Mutations in a nanobody modelled against an Lsm14-like domain

The starting design is a nanobody of 115 residues, modelled with all three of its CDR loops against the Lsm14-like N-terminal domain-containing protein from Rotaria. All structures and binding outcomes here come from computation, not experiment. Residues are numbered sequentially along each chain, not by an antibody scheme.

Target sequence: MSFENFVNWTVSIDCGSTIGNYQGQIKSVDGINQRLTLKNAFHNGILIDQDGSNNVTIKAKDIIDLNLLSQPGSLFQLPKTIHKKIIS

Starting design: QVQLQESGGGLVQPGGSLRLSCAASGSDFFLIRMGWYRQPPGKQREWVATIYPNGSTDYADSVKGRFAISRDNAKNTVYLQMNDLKPEDTAVYYCNAKQLGSESWGQGTQVTVSS

In CDR1, Asp28 and Leu31 rest on target Phe3, while Phe30 lies against the target's Val29 to Gly31, Gln34, Arg35 and Ala60. CDR2 residues Tyr52, Pro53 and Asn54 follow the target from Ala60 to Ile64, where a short helix leads into a strand. Binder Arg33 and Lys98 form salt bridges with target Asp65 on that strand, and Leu100 of CDR3 occupies a hydrophobic patch that includes target Phe3, Phe6, Val11, Leu66 and Leu68. This sequence is the initial working design, and each variant is built on and compared with the working design of the moment.

With S27A, predicted binding holds. Binder Ser27 only grazes target Met1 and Ser2, so removing its hydroxyl probably costs little. Alanine settles against Ser2, while binder Pro53 loses contact with target Ile64. The mutation is not kept.

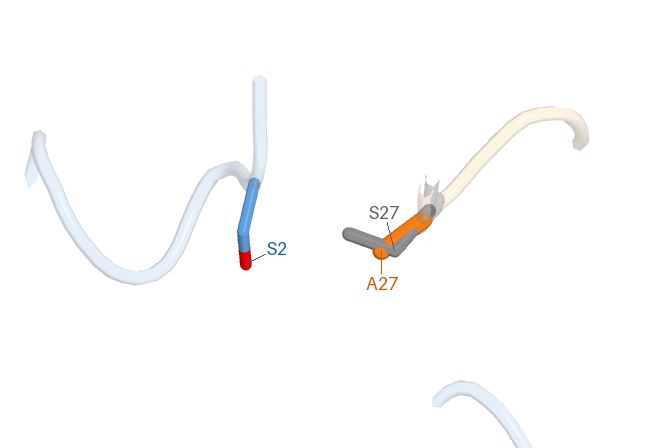
S27A beside target Ser2, with the old side chain in gray, the new one in orange and target residues in blue. The close-ups each come from a single predicted structure, whose polar contacts are dashed; only those that persist from model to model count as bonds in the text.

The predicted effect of Y52F on binding is neutral. Either ring lies against target Ile64, which suggests that this nonpolar contact has no need of the tyrosine hydroxyl. The working design keeps Tyr52.

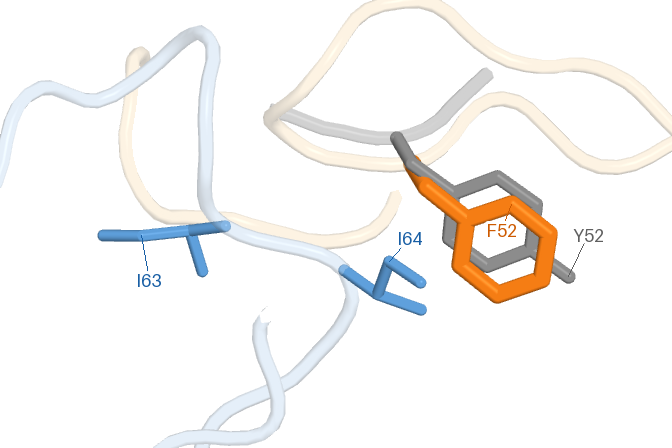
Y52F with target Ile63 and Ile64.

Per the model, S27H probably leaves recognition of the target intact. Histidine rests on target Ser2, which serine hardly reaches, and binder Lys98 gains a hydrogen bond to the backbone of target Leu66. Neither contact brings a clear advantage, and this peripheral position appears to tolerate both small and larger side chains. Ser27 stays.

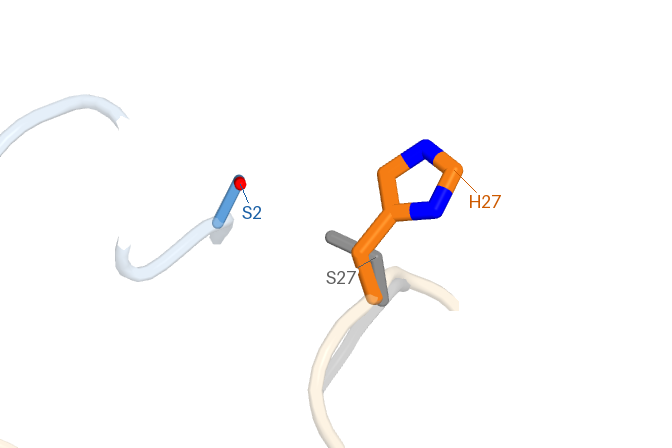
S27H next to target Ser2.

F30L in the binder is expected to lower affinity for the target. Phe30 spreads across target Val29, Asp30, Gly31, Gln34, Arg35 and Ala60, whereas the leucine variant has no reliably modelled placement. Leucine is also hydrophobic, so the likely loss is the breadth and flat shape of the ring. Phe30 is retained.

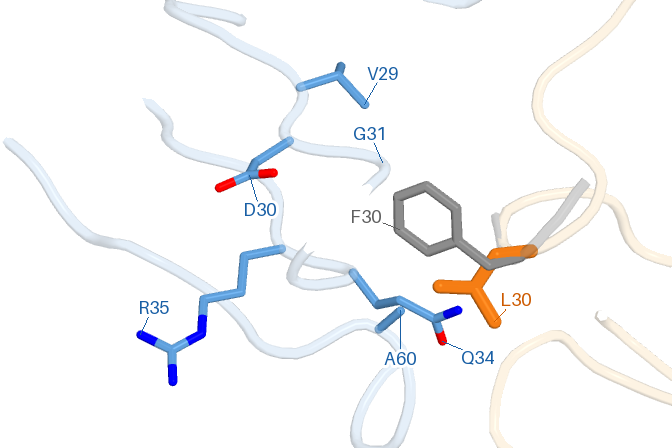
F30L with target Val29 to Gly31, Gln34, Arg35 and Ala60.

For L31Q+R33K+L100F, predicted affinity is much worsened, and the complex cannot be modelled with confidence. The variant puts a polar amide where Leu31 meets target Phe3, shortens the cationic side chain paired with target Asp65, and brings a rigid ring to the hydrophobic patch. Any of these could be responsible, and none is kept.

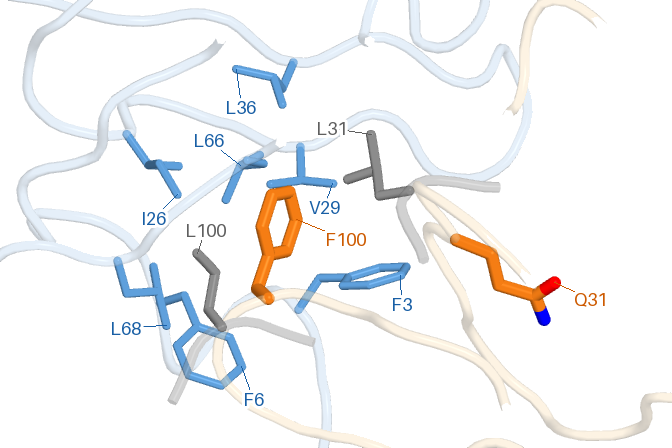
L100F and L31Q among target residues including Phe3, Phe6, Leu36, Leu66 and Leu68.

For binding to the target, P53M+N54Y+L100V is predicted to be very harmful. No dependable arrangement emerges. In the working design, Pro53 touches target Ile63 and Ile64, and Asn54 makes backbone hydrogen bonds with target Ala60 and Ile63. Larger residues may crowd this close approach, and valine may underfill the site of Leu100, but the effects cannot be separated. The variant is discarded.

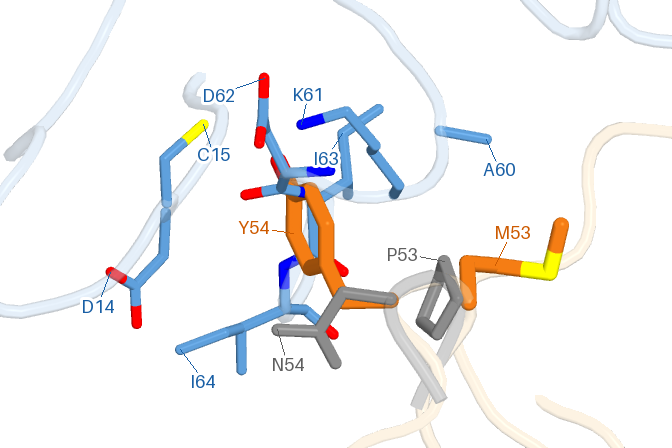
N54Y and P53M laid onto the earlier design's pose, near target Ala60 to Ile64.

With L31R+Y52K+L100F, predicted binding worsens sharply. Positive charges replace the side chains that cover target Phe3 and Ile64, and phenylalanine again replaces Leu100. Charged groups are costly to bury against nonpolar surfaces, but the modelled placement is too uncertain to confirm that cause. The working design is unchanged.

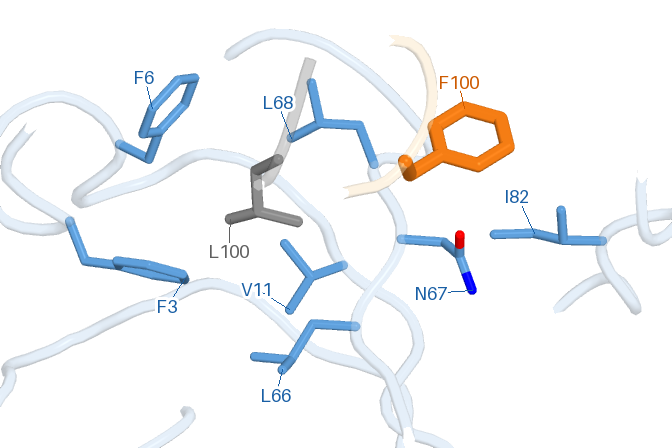
L100F laid onto the earlier design's pose, with target residues including Phe3, Phe6, Val11, Leu66 and Leu68.

The predicted effect of D28L+P53I+L100I on binding is strongly positive. Asp28 touches target Phe3 and hydrogen-bonds to its backbone, whereas Leu28 makes nonpolar contact with target Phe6 and Val29. Pro53 only lies against target Ile63 and Ile64, whereas Ile53 reaches Ala60, Ile63 and Asp65 and forms a backbone hydrogen bond with Ile64. Unlike proline, isoleucine has a backbone NH to offer, which may help it pair with the target strand. Ile100 keeps target Phe6, Leu66 and Leu68, gives up Phe3, Val11 and Asn67, and gains Trp9. No single mutation can be credited, and all three enter the working design.

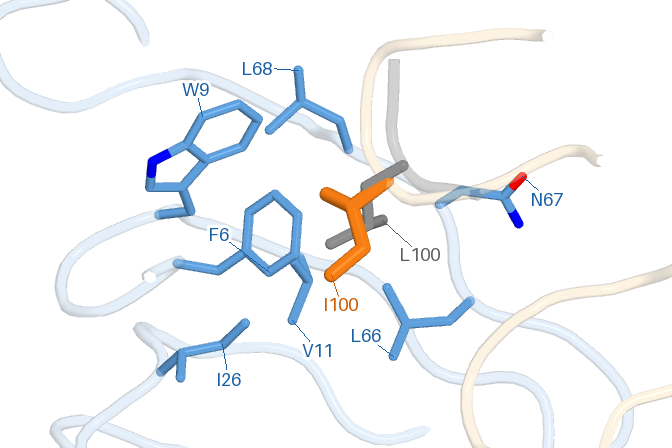
L100I with target residues including Phe6, Trp9, Val11, Leu66 and Leu68.

Per the model, S56T probably leaves recognition of the target about the same. Neither serine nor threonine makes a lasting target contact from this CDR2 position, so the extra methyl group seems to have nothing to act on. Ser56 stays.

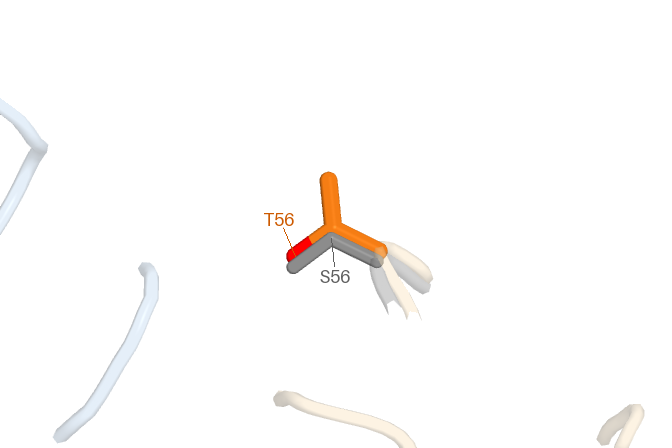
S56T, with no target residue close enough to be drawn.

L31H+I100Y+G101L in the binder is expected to lower affinity for the target greatly, and no trustworthy complex results. Leu31, which now rests on target Leu36, becomes more polar. Ile100 becomes a large aromatic residue, and Gly101, which just brushes target Trp9 and Leu68, acquires a side chain. Crowding or lost flexibility in CDR3 is plausible but unproven. None of these mutations is adopted.

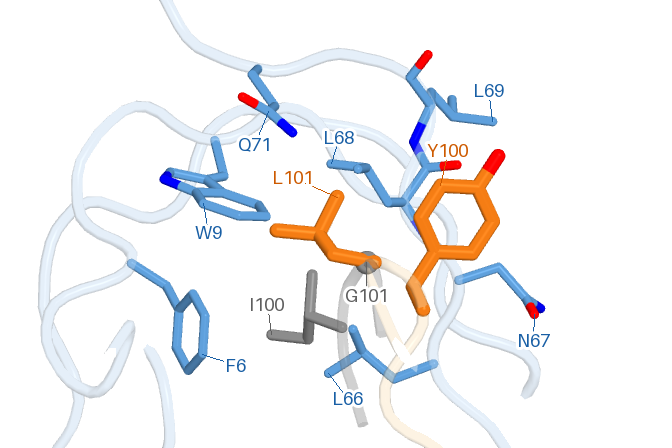
I100Y and G101L laid onto the earlier design's pose, near target Phe6, Trp9 and Leu66 to Leu69.

For I32T, predicted affinity is improved. Neither residue holds a steady contact with the target, so the contacts do not explain the gain. An indirect effect on the shape of CDR1, between Phe30 and Arg33, is possible. Thr32 joins the working design.

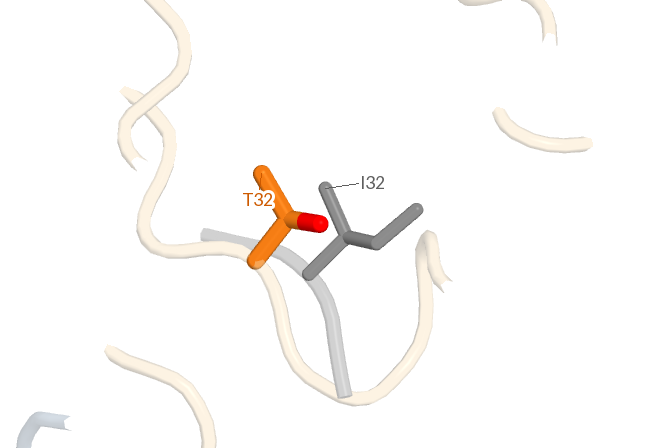
I32T, with no target residue near enough to appear.

For binding to the target, R33H+T50W+G101I is predicted to be highly detrimental. The salt bridge from Arg33 to target Asp65 becomes a hydrogen bond from the shorter, mostly neutral histidine. Trp50, like threonine, finds no stable contact, and Ile101 only skims target Trp9 and Leu78. The binder shifts, gaining contacts from Phe30 to target Arg35 and from Asn73 to target Gln34. However, Tyr52 leaves target Ile64, and Ile53 loses both its backbone bond to Ile64 and its contact with Asp65. The weakened hold on the strand probably outweighs the gains, and the variant is dropped.

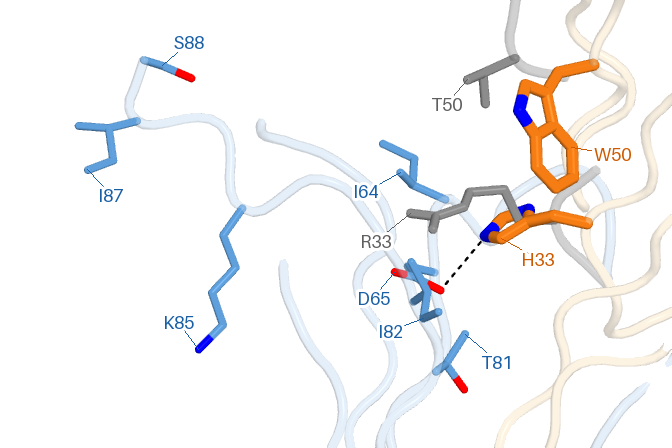
R33H and T50W with target residues including Ile64, Asp65, Ile82 and Lys85.

With I53L, predicted binding worsens. Leucine preserves the backbone hydrogen bond to target Ile64 and the contacts with Ile63 and Ile64, but no longer reaches Ala60 or Asp65. Binder Lys98 also loses its salt bridge to Asp65. The two residues are isomers, so shape seems to matter here, and isoleucine's branch near the backbone may suit the strand better. Ile53 is retained.

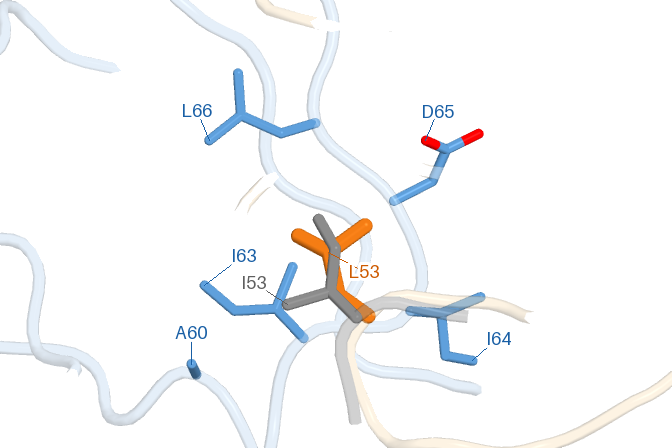
I53L with target Ala60 and Ile63 to Leu66.

The predicted effect of S27I+Y52R+I100P on binding is strongly negative. Ile27 remains marginal, near target Met1, and Arg52 still lies against target Ile64. Pro100 keeps target Leu66 and Leu68 but loses Phe6 and Trp9, although binder Gln99 picks up Phe6. The backbone bond from Ile53 disappears, as do the links from Lys98 to target Asp65 and Asn67. Proline may distort CDR3, though the other mutations could contribute. The working design stands.

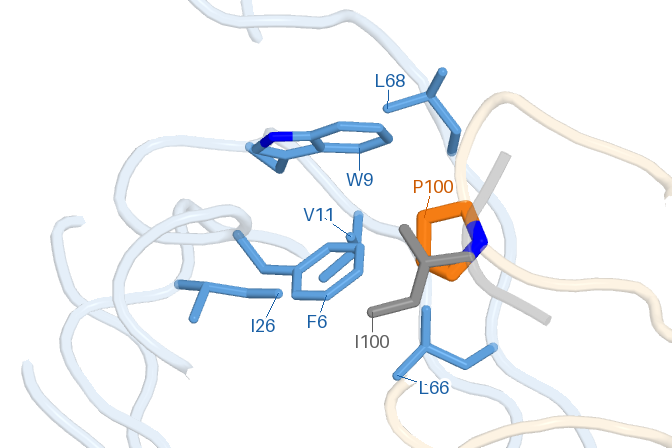
I100P with target residues including Phe6, Trp9, Leu66 and Leu68.

Per the model, N54M probably impairs recognition of the target severely. Asn54 fits against target Lys61, Ile63 and Ile64 and bonds backbone to backbone with Ile63, while the methionine variant has no convincing placement. Methionine has the same backbone groups, so the likelier cause is its longer, nonpolar side chain or the loss of a turn shape that asparagine favors. The earlier variant carrying Tyr54 fits either reading. Asn54 stays.

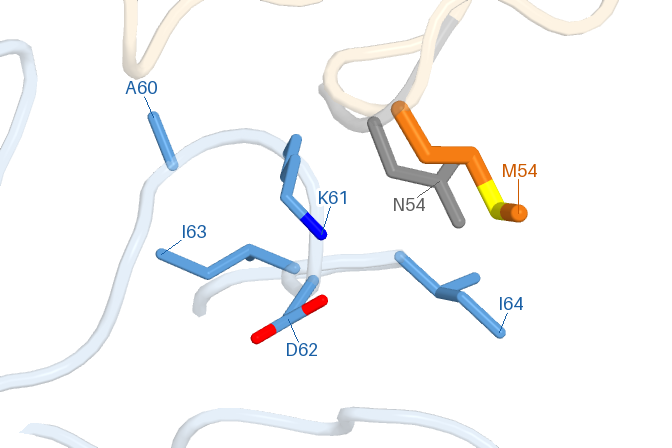
N54M with target Ala60 to Ile64.

S27K+K98Y+I100Y in the binder is expected to lower affinity for the target. Lys27 makes no steady contact. Tyr98 scarcely reaches target Asp65 and Asn67, with which lysine forms a salt bridge and a hydrogen bond respectively. Tyr100 keeps target Phe6 and Leu66 but loses Trp9 and Leu68. New contacts from Arg33 to target Asp65 and from Asn73 to target Gln34 apparently fail to compensate, and the variant is not kept.

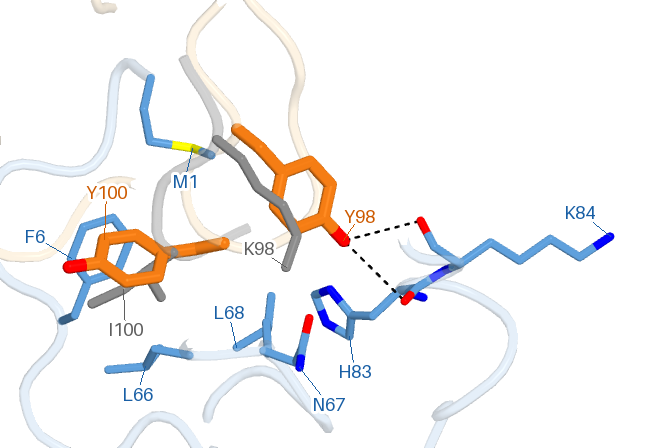
I100Y and K98Y with target residues including Phe6 and Leu66 to Leu68.

The best design overall is D28L+I32T+P53I+L100I. It is predicted to bind far better than the starting design, with moderate confidence in the modelled interface.

Final design: QVQLQESGGGLVQPGGSLRLSCAASGSLFFLTRMGWYRQPPGKQREWVATIYINGSTDYADSVKGRFAISRDNAKNTVYLQMNDLKPEDTAVYYCNAKQIGSESWGQGTQVTVSS

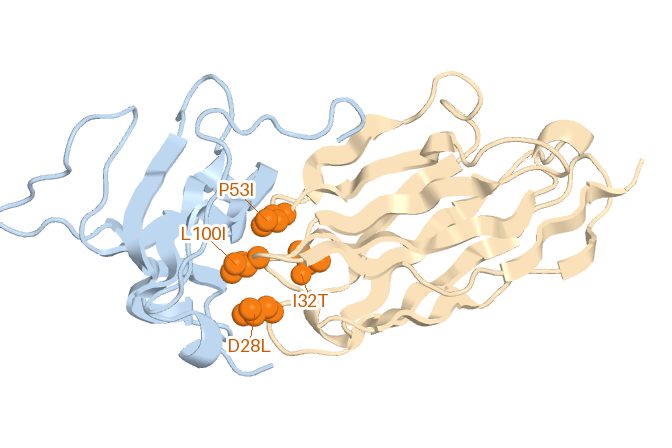
The whole final complex, with the target in pale blue, the binder in pale orange and side chains that differ from the start as orange spheres.

The predictions favor a binder that follows the target from Ile63 to Leu68 and covers the hydrophobic surfaces nearby. Along this stretch, binder Ile53 and the compact, polar Asn54 make backbone hydrogen bonds, a tyrosine or phenylalanine at 52 covers target Ile64, and the cationic Arg33 and Lys98 pair with target Asp65. Binder position 30 prefers a broad aromatic ring to leucine. Aliphatic side chains appear to suit position 28, against target Phe3 and Phe6, and position 100, against target Phe6, Trp9, Leu66 and Leu68, although neither position is varied alone. Threonine is favored over isoleucine at 32 for reasons that remain unclear, and the single mutations at 27 and 56 make little difference.

The predictions most clearly disfavor leucine at 30 or 53 and methionine at 54. With less certainty, because the evidence comes from combined mutations, they also disfavor polar or charged residues at 31, positive charge at 52, replacement of Arg33 or Lys98, aromatic residues, valine or proline at 100, and bulky side chains at 101.